# Reshaping an antibody Fv against chorismate mutase

The Fv covers a mostly helical surface of chorismate mutase from Alphaproteobacteria, where acidic side chains and arginines lie among small hydrophobic patches.

Target: MTECRDLAEVRRNIDRLDEAIVGLLAERAGFVSQAARFKDEEQAVVVPERIEAIISRVRHLATDRGCDADLMEALYRGMIDAFIAYERGVWRAAHPKR

Starting Fv: VH: EVQLVESGGGLVQPGGSLRLSCATSGFTFSAFDMSWVRQPPGKALEWLGFIRLKLKGETTEYSASVKGRFSISRDNSQSILYLQMNTLRAEDSATYYCARNYHTLEAMDYWGQGTSVTVSS VL: DIVMTQSPSSLAVSAGEKVTMSCKSSQSLYKSSKLAELLAWYQQKPGQSPKLLIYWADLRYSGVPDRFTGSGSGTDFTLTINGVQAEDLAVYYCKQSLSGTTFGGGTKLELK

Predicted structure:
């Protein structure tokens, strides 16, 4: 990790990373959209066991990279909640009589 | 295995104080909002308040019935939730439960066994 | 403050019967950012802590038998037990989480 000289340099590096993060999140949204079509009932969109499996994995990934796992868990729980709402919208559009 | 265990209940005189503890295990305590709920004998459940997770600043909210008299705190290093009850009244007699808030579900998915508080002269 | 009203306060049925119980809120519980009604149902058997049955008005929590069905929207919600069993003897509470948290007064289910 490069030691930044000032706040402007820090912000340029954050801006660069945000571009990569948005790209990955857009790709993730695409797969979340696809998941909706494999689900017969709306209740299948919310799967607590899957959520906890994701959290366990990302905590492990965070630790491997020397990142605070508690921070990563909190970020991922917020992201998962947003994607669940997104997936419900996709599911309902595909199942309008529900 | 997620576990919540309340303790610290007992008999106390009106106007007295009591601190309840909720020891937790089996989950990342600091990542969850936590609630206190009480139930007087033979009566309905009453939510008392909650404390937010560490990343959201551990801010609290309370029901009107206990605001100003009760305070909720947490020790994330020991995974313990606390309820400080001051200026106790007879109507505070109840079983007190702690519960984990599962934000995705907007519901309390794990509850302790409860600890009994009796306020009597 | 959101007021939650449950009815009836108690009912008695024979095993195998279908039962319904009502929960009404003083204002809509719909949250558009979640596409969900923020209404949950809890079961409390005698001498036990409450257990989550239904969240978001109509989604069953893990392990809850499919004889339990939640329904409703806005301000009017129903819990249905289709084929009551002896182990279903309990008090049932609805709870809103849109603004703070408020439980209803409960509906006690008894077997004849």

All structures and binding outcomes here come from a structure prediction model, not from experiments. Numbering is sequential along each chain. Antibody residues are labelled heavy or light, and unlabelled residues belong to the target.

Initially, the heavy chain reaches P48, I51, E52 and the helical stretch from L71 to D81. The light chain meets Q43, V46, E49, I84, R88 and R92. Each candidate is built on and compared with the reference, the best design so far.

## Candidate 1

Heavy F32Y with light L59M gives a poorer predicted binder. The tyrosine hydrogen-bonds to R77 where phenylalanine packed against it. In CDR-L2, methionine keeps the Q43 contact and reaches V46, while light D58 adds a backbone hydrogen bond with Q43. These added contacts do not explain the loss, and the starting Fv remains the reference.

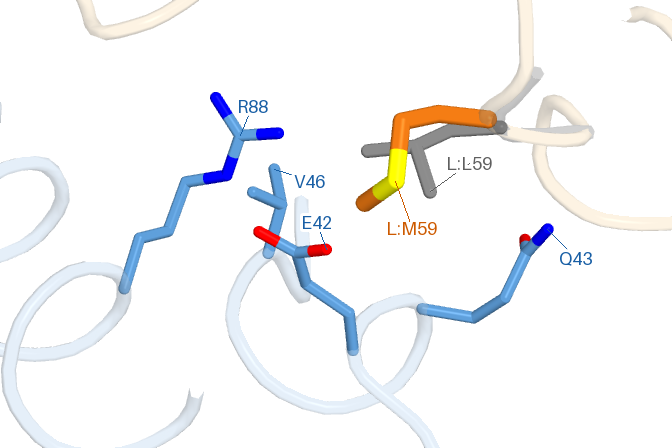
Light L59M near Q43 and V46, with the old side chain gray, the new one orange and target residues blue. These views use one predicted model apiece and draw its polar contacts as dashes; only those that persist from model to model count as bonds in the text.

## Candidate 2

Heavy A31M and light L59N bring a predicted gain. In CDR-H1, alanine touched only E73, whereas the longer methionine lies across D70, E73 and A74. Asparagine stays against Q43 and hydrogen-bonds to its backbone, which a leucine side chain cannot do. Neighbouring light D58 also gains packing and a hydrogen bond with Q43.

Together these additions seem to outweigh the lost packing of heavy F32 against R77 and heavy L55 against A74. Both substitutions enter the reference.

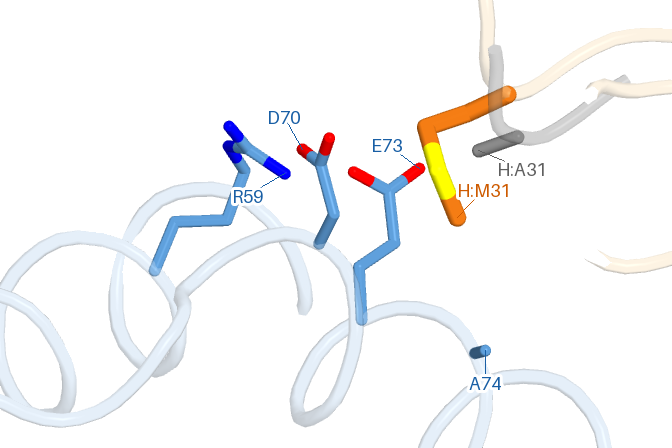
Heavy A31M beside D70, E73 and A74.

## Candidate 3

Heavy M31Y, heavy T104P and light N59L are predicted to be strongly deleterious. The complex cannot be modelled reliably, so the new contacts are unknown. Proline lacks the hydroxyl and backbone NH that threonine could offer D81, leucine cannot reproduce asparagine's bond to Q43, and tyrosine is bulkier than methionine. Any of these could contribute, and none is kept.

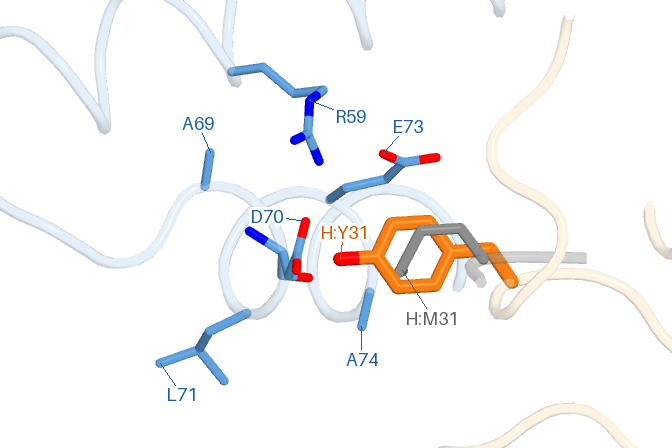
Heavy M31Y with D70, E73 and A74.

## Candidate 4

Combining heavy H103W, light L35F and light D58I produces a large predicted loss. In the reference, the histidine grazes D81, the leucine engages R88 and R92, and the aspartate hydrogen-bonds to Q43. No dependable binding geometry emerges, so crowding by the larger rings and loss of the polar bond are only possible explanations. The reference stands.

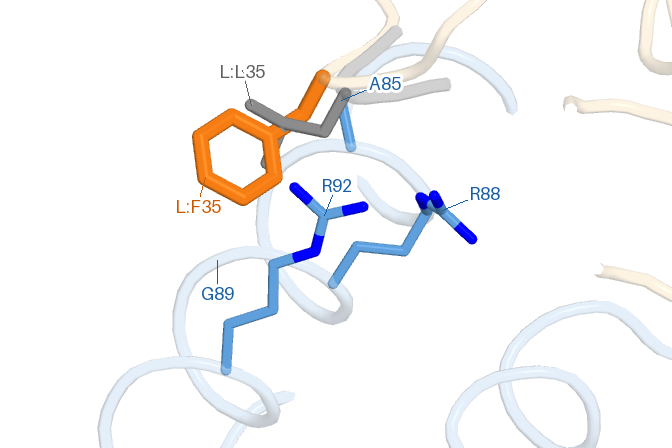
Light L35F near A85, R88 and R92.

## Candidate 5

With light K34E and light A36S, the Fv is a much poorer predicted binder. Both CDR-L1 positions go from brushing R88 to hydrogen-bonding with it, the glutamate through a backbone bond and without a salt bridge. Meanwhile, light D58 loses its bond and packing with Q43, which may cost more than the new bonds return. Neither substitution is retained.

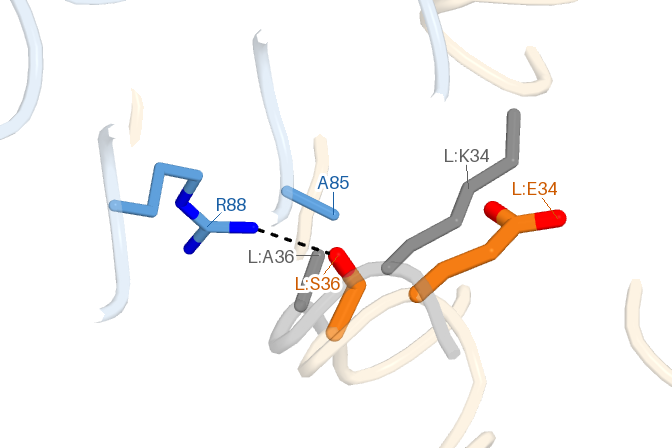
Light K34E and light A36S beside A85 and R88.

## Candidate 6

Light K34Y, light Y55I and light N59H lead to a large predicted loss and are dropped. The new tyrosine makes a backbone bond with R88, and histidine preserves asparagine's Q43 contacts while reaching V46. However, isoleucine only skims V46, where the framework aromatic ring had packed.

Heavy L105 also loses its packing against P48, light L35 its packing against R88, and light D58 its bond to Q43, suggesting a broadly loosened fit.

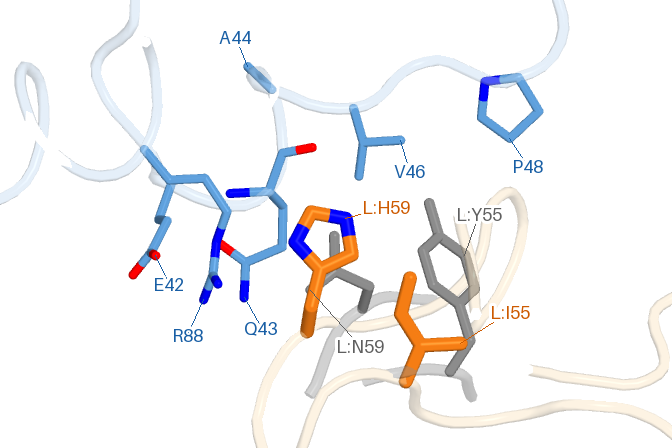
Light N59H and light Y55I around Q43, V46 and P48.

## Candidate 7

Light Y30T, light K34I and light L35V make a far poorer predicted binder. Threonine gives up a faint R92 contact, and isoleucine remains as peripheral as lysine. Valine shifts its packing from R88 to R92 and keeps only the backbone bond with R88.

Farther away, heavy T104 stops packing against D81, and light D58 trades its Q43 contacts for a backbone bond. Three beta-branched residues may distort CDR-L1, and the reference is unchanged.

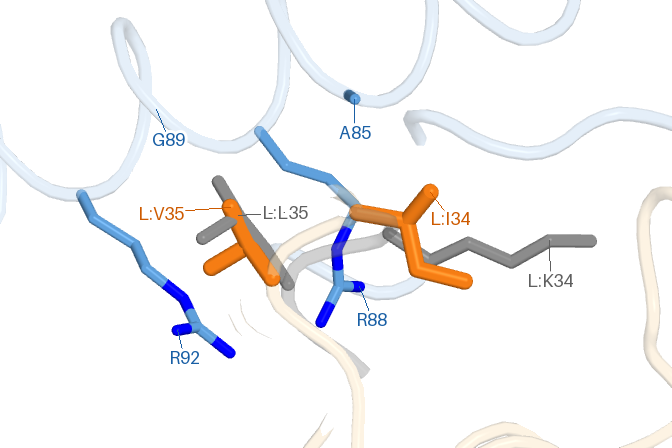
Light L35V and light K34I near A85, R88 and R92.

## Candidate 8

For heavy F32W, heavy Y102K and light Y30F, the predicted loss is large, and none carries forward. No reliable placement on the target is found. Heavy F32 and light Y30 had only marginal contacts, while heavy Y102 packed against E52 and hydrogen-bonded to it. Losing that CDR-H3 tyrosine is a plausible cause, even though lysine complements the charge of E52.

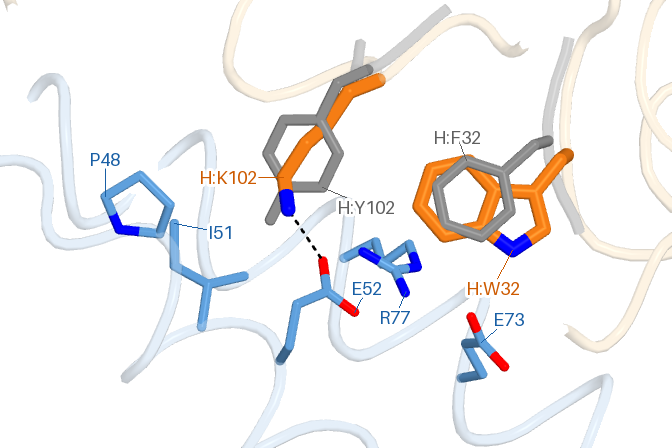
Heavy Y102K and heavy F32W with E52, E73 and R77.

## Candidate 9

Heavy S30H, heavy M108F and light W56D are predicted to be beneficial. Histidine packs against and hydrogen-bonds to D70, which serine scarcely reached. Aspartate exchanges tryptophan's packing against V46, I84 and R88 for a salt bridge with R88, and the backbone bond with R88 passes from light L35 to light K34.

Better polar pairing may explain the gain. Heavy position 108 has no persistent target contact before or after, but could act indirectly. All three substitutions join the reference.

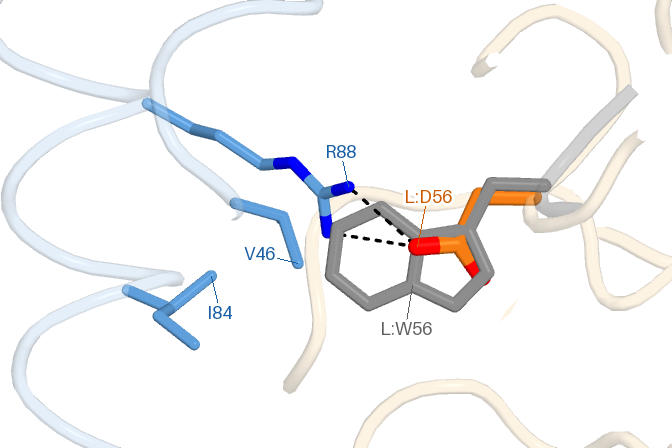
Light W56D beside V46, I84 and R88.

## Candidate 10

Heavy Y102F plus light L35V is a much poorer predicted binder. Phenylalanine still rests against E52 but lacks the hydroxyl to bond with it. Valine retains leucine's contacts and adds packing against A85 and R92, yet heavy T104 loses its D81 packing and light D58 its hold on Q43. The missing hydroxyl may matter, although those distant losses also accompanied light L35V in candidate 7. Both substitutions are discarded.

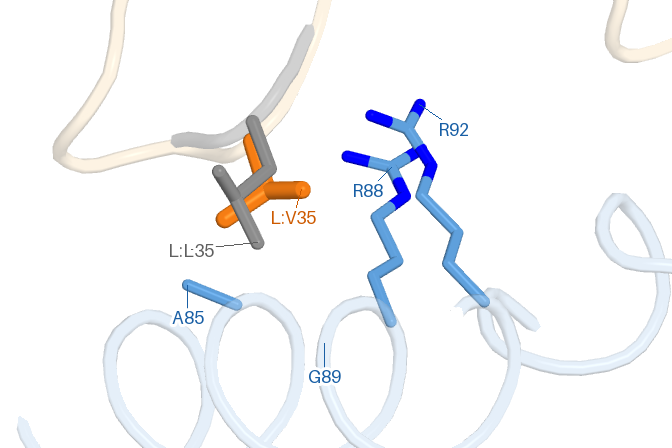
Light L35V among A85, R88, G89 and R92.

## Candidate 11

Heavy M31L, light L35M and light S62V yield a predicted loss. The new leucine no longer reaches D70, and heavy L55 also loses contact there. Valine packs against P48 and E49 but cannot supply serine's hydrogen bond to E49.

Methionine adds packing against G89 and R92, while heavy T28 bonds to E73 and light Y30 to R92. These additions apparently fail to compensate, so the reference stays.

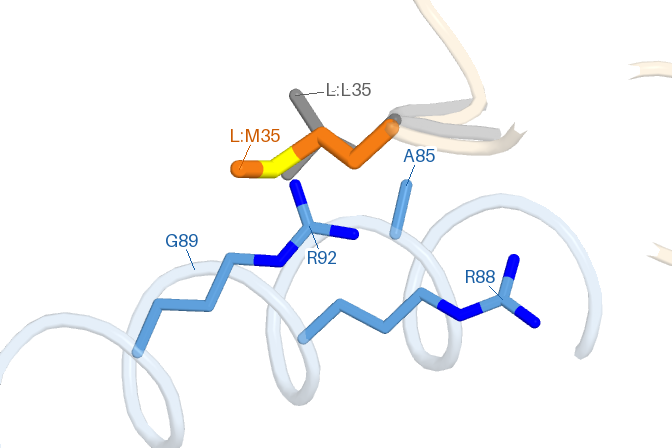
Light L35M alongside R88, G89 and R92.

## Candidate 12

Heavy H30N and light K34Q are predicted to be strongly deleterious and are not kept. Asparagine preserves the D70 hydrogen bond but loses the ring's packing. Glutamine keeps the backbone bond with R88 while removing a positive charge, and heavy T104 stops packing against D81. Such modest contact changes do not readily explain so large an effect.

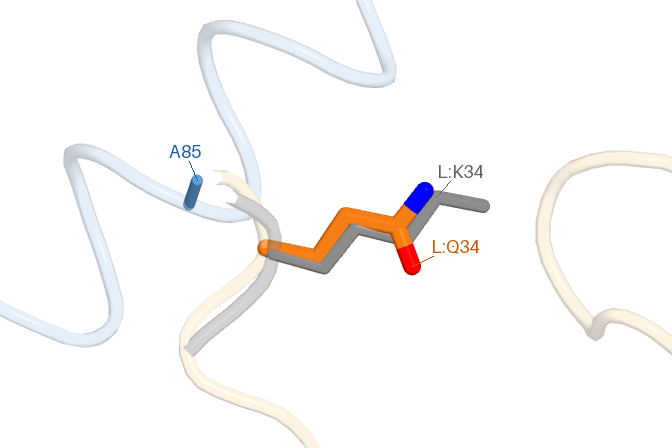
Light K34Q near A85.

## Candidate 13

Light Y30I, light L35A and light N59R cause a large predicted loss. Isoleucine loses a glancing R92 contact, and alanine keeps the backbone bond with R92 but no longer packs against R88. Arginine trades the bond to the Q43 backbone for a salt bridge with E42, but sits near R88 and R92, where repulsion is likely.

The light D58 contacts with Q43 and heavy T104 packing against D81 also disappear. The reference holds.

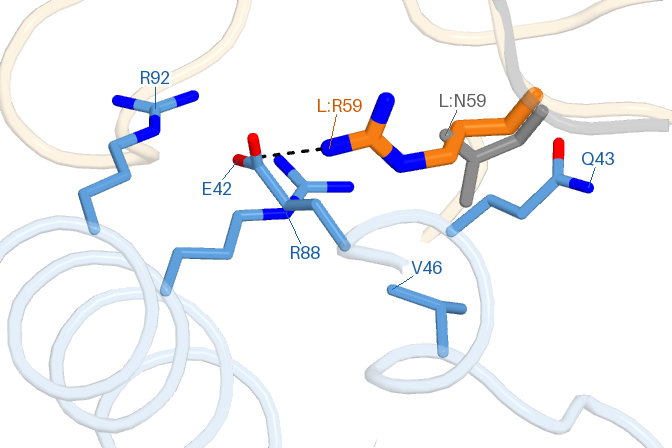
Light N59R among E42, Q43, R88 and R92.

## Candidate 14

Heavy F32S, heavy H103N and light Y55F give a better predicted binder, which becomes the reference. Phenylalanine maintains packing against V46, suggesting that the ring suffices there. Neither new heavy residue contacts the target consistently, so a faint R77 contact and histidine's hydrogen bond to D81 are gone. The contacts leave this gain unexplained.

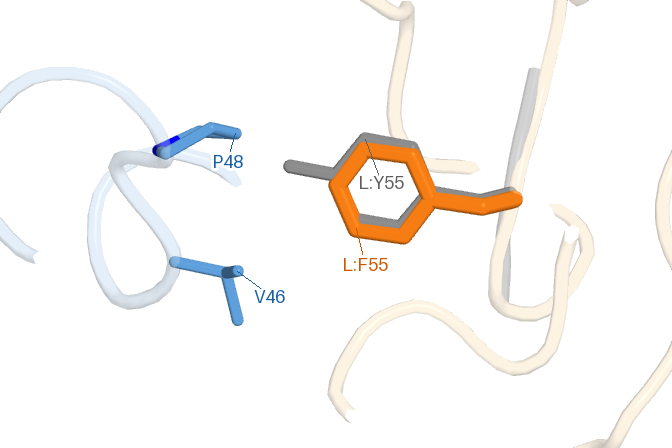
Light Y55F beside V46 and P48.

## Candidate 15

Heavy M31H, heavy Y102A and light D56W make a far poorer predicted binder, with no trustworthy model of the complex. The substitutions replace the methionine lying against D70 and E73, remove the tyrosine that engages E52, and eliminate the charge paired with R88. Their effects cannot be separated, and none is adopted.

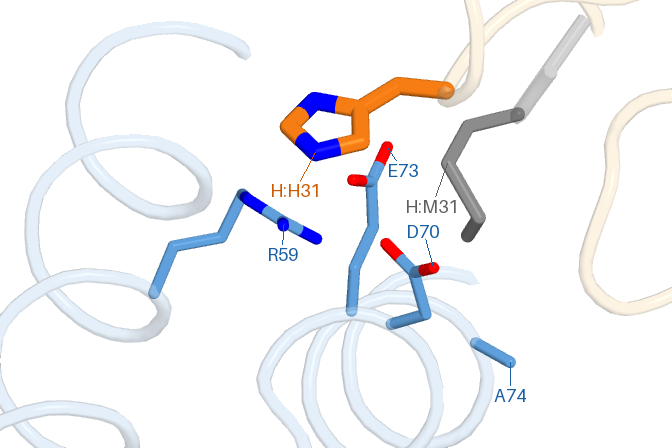
Heavy M31H with D70, E73 and A74.

## The final design and what the target wants

Candidate 14 is the best overall and a far better predicted binder than the starting Fv. It carries heavy S30H, A31M, F32S, H103N and M108F, together with light Y55F, W56D and L59N.

Final Fv: VH: EVQLVESGGGLVQPGGSLRLSCATSGFTFHMSDMSWVRQPPGKALEWLGFIRLKLKGETTEYSASVKGRFSISRDNSQSILYLQMNTLRAEDSATYYCARNYNTLEAFDYWGQGTSVTVSS VL: DIVMTQSPSSLAVSAGEKVTMSCKSSQSLYKSSKLAELLAWYQQKPGQSPKLLIFDADNRYSGVPDRFTGSGSGTDFTLTINGVQAEDLAVYYCKQSLSGTTFGGGTKLELK

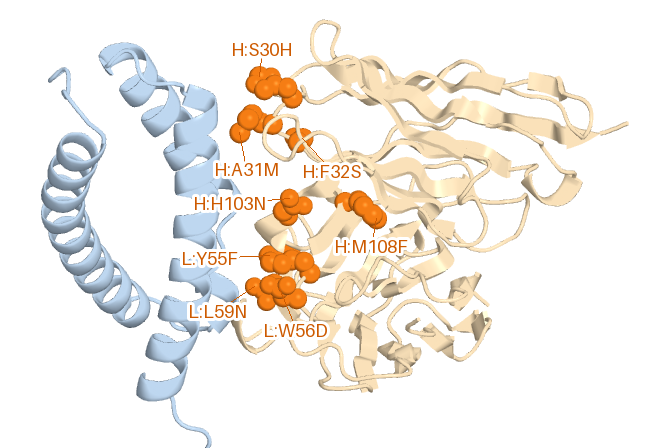
The final complex, with the target pale blue, the Fv pale orange and side chains that differ from the start as orange spheres.

Because every candidate combines substitutions, preferences at single positions are inferences. On the heavy chain, the predictions favor side chains that both pack against and hydrogen-bond to the target's acids: heavy H30 at D70, heavy Y102 at E52 and heavy T104 at D81. Flexible heavy M31 adds packing across D70 and E73, and heavy L105 covers P48.

On the light chain, they favor an aromatic ring at light 55 against V46, an acid at light 56 facing R88, and leucine at light 35 beside R88 and R92. Small polar residues suit the rest, with light D58 and light N59 at Q43 and light S62 at E49.

The predictions argue against replacing heavy Y102 or light L35, or placing a positive charge at light 59 near the target's arginines. Above all, they disfavor adding contacts at the expense of the light D58 bond to Q43 or heavy T104 packing against D81, since losing either repeatedly accompanies large predicted losses.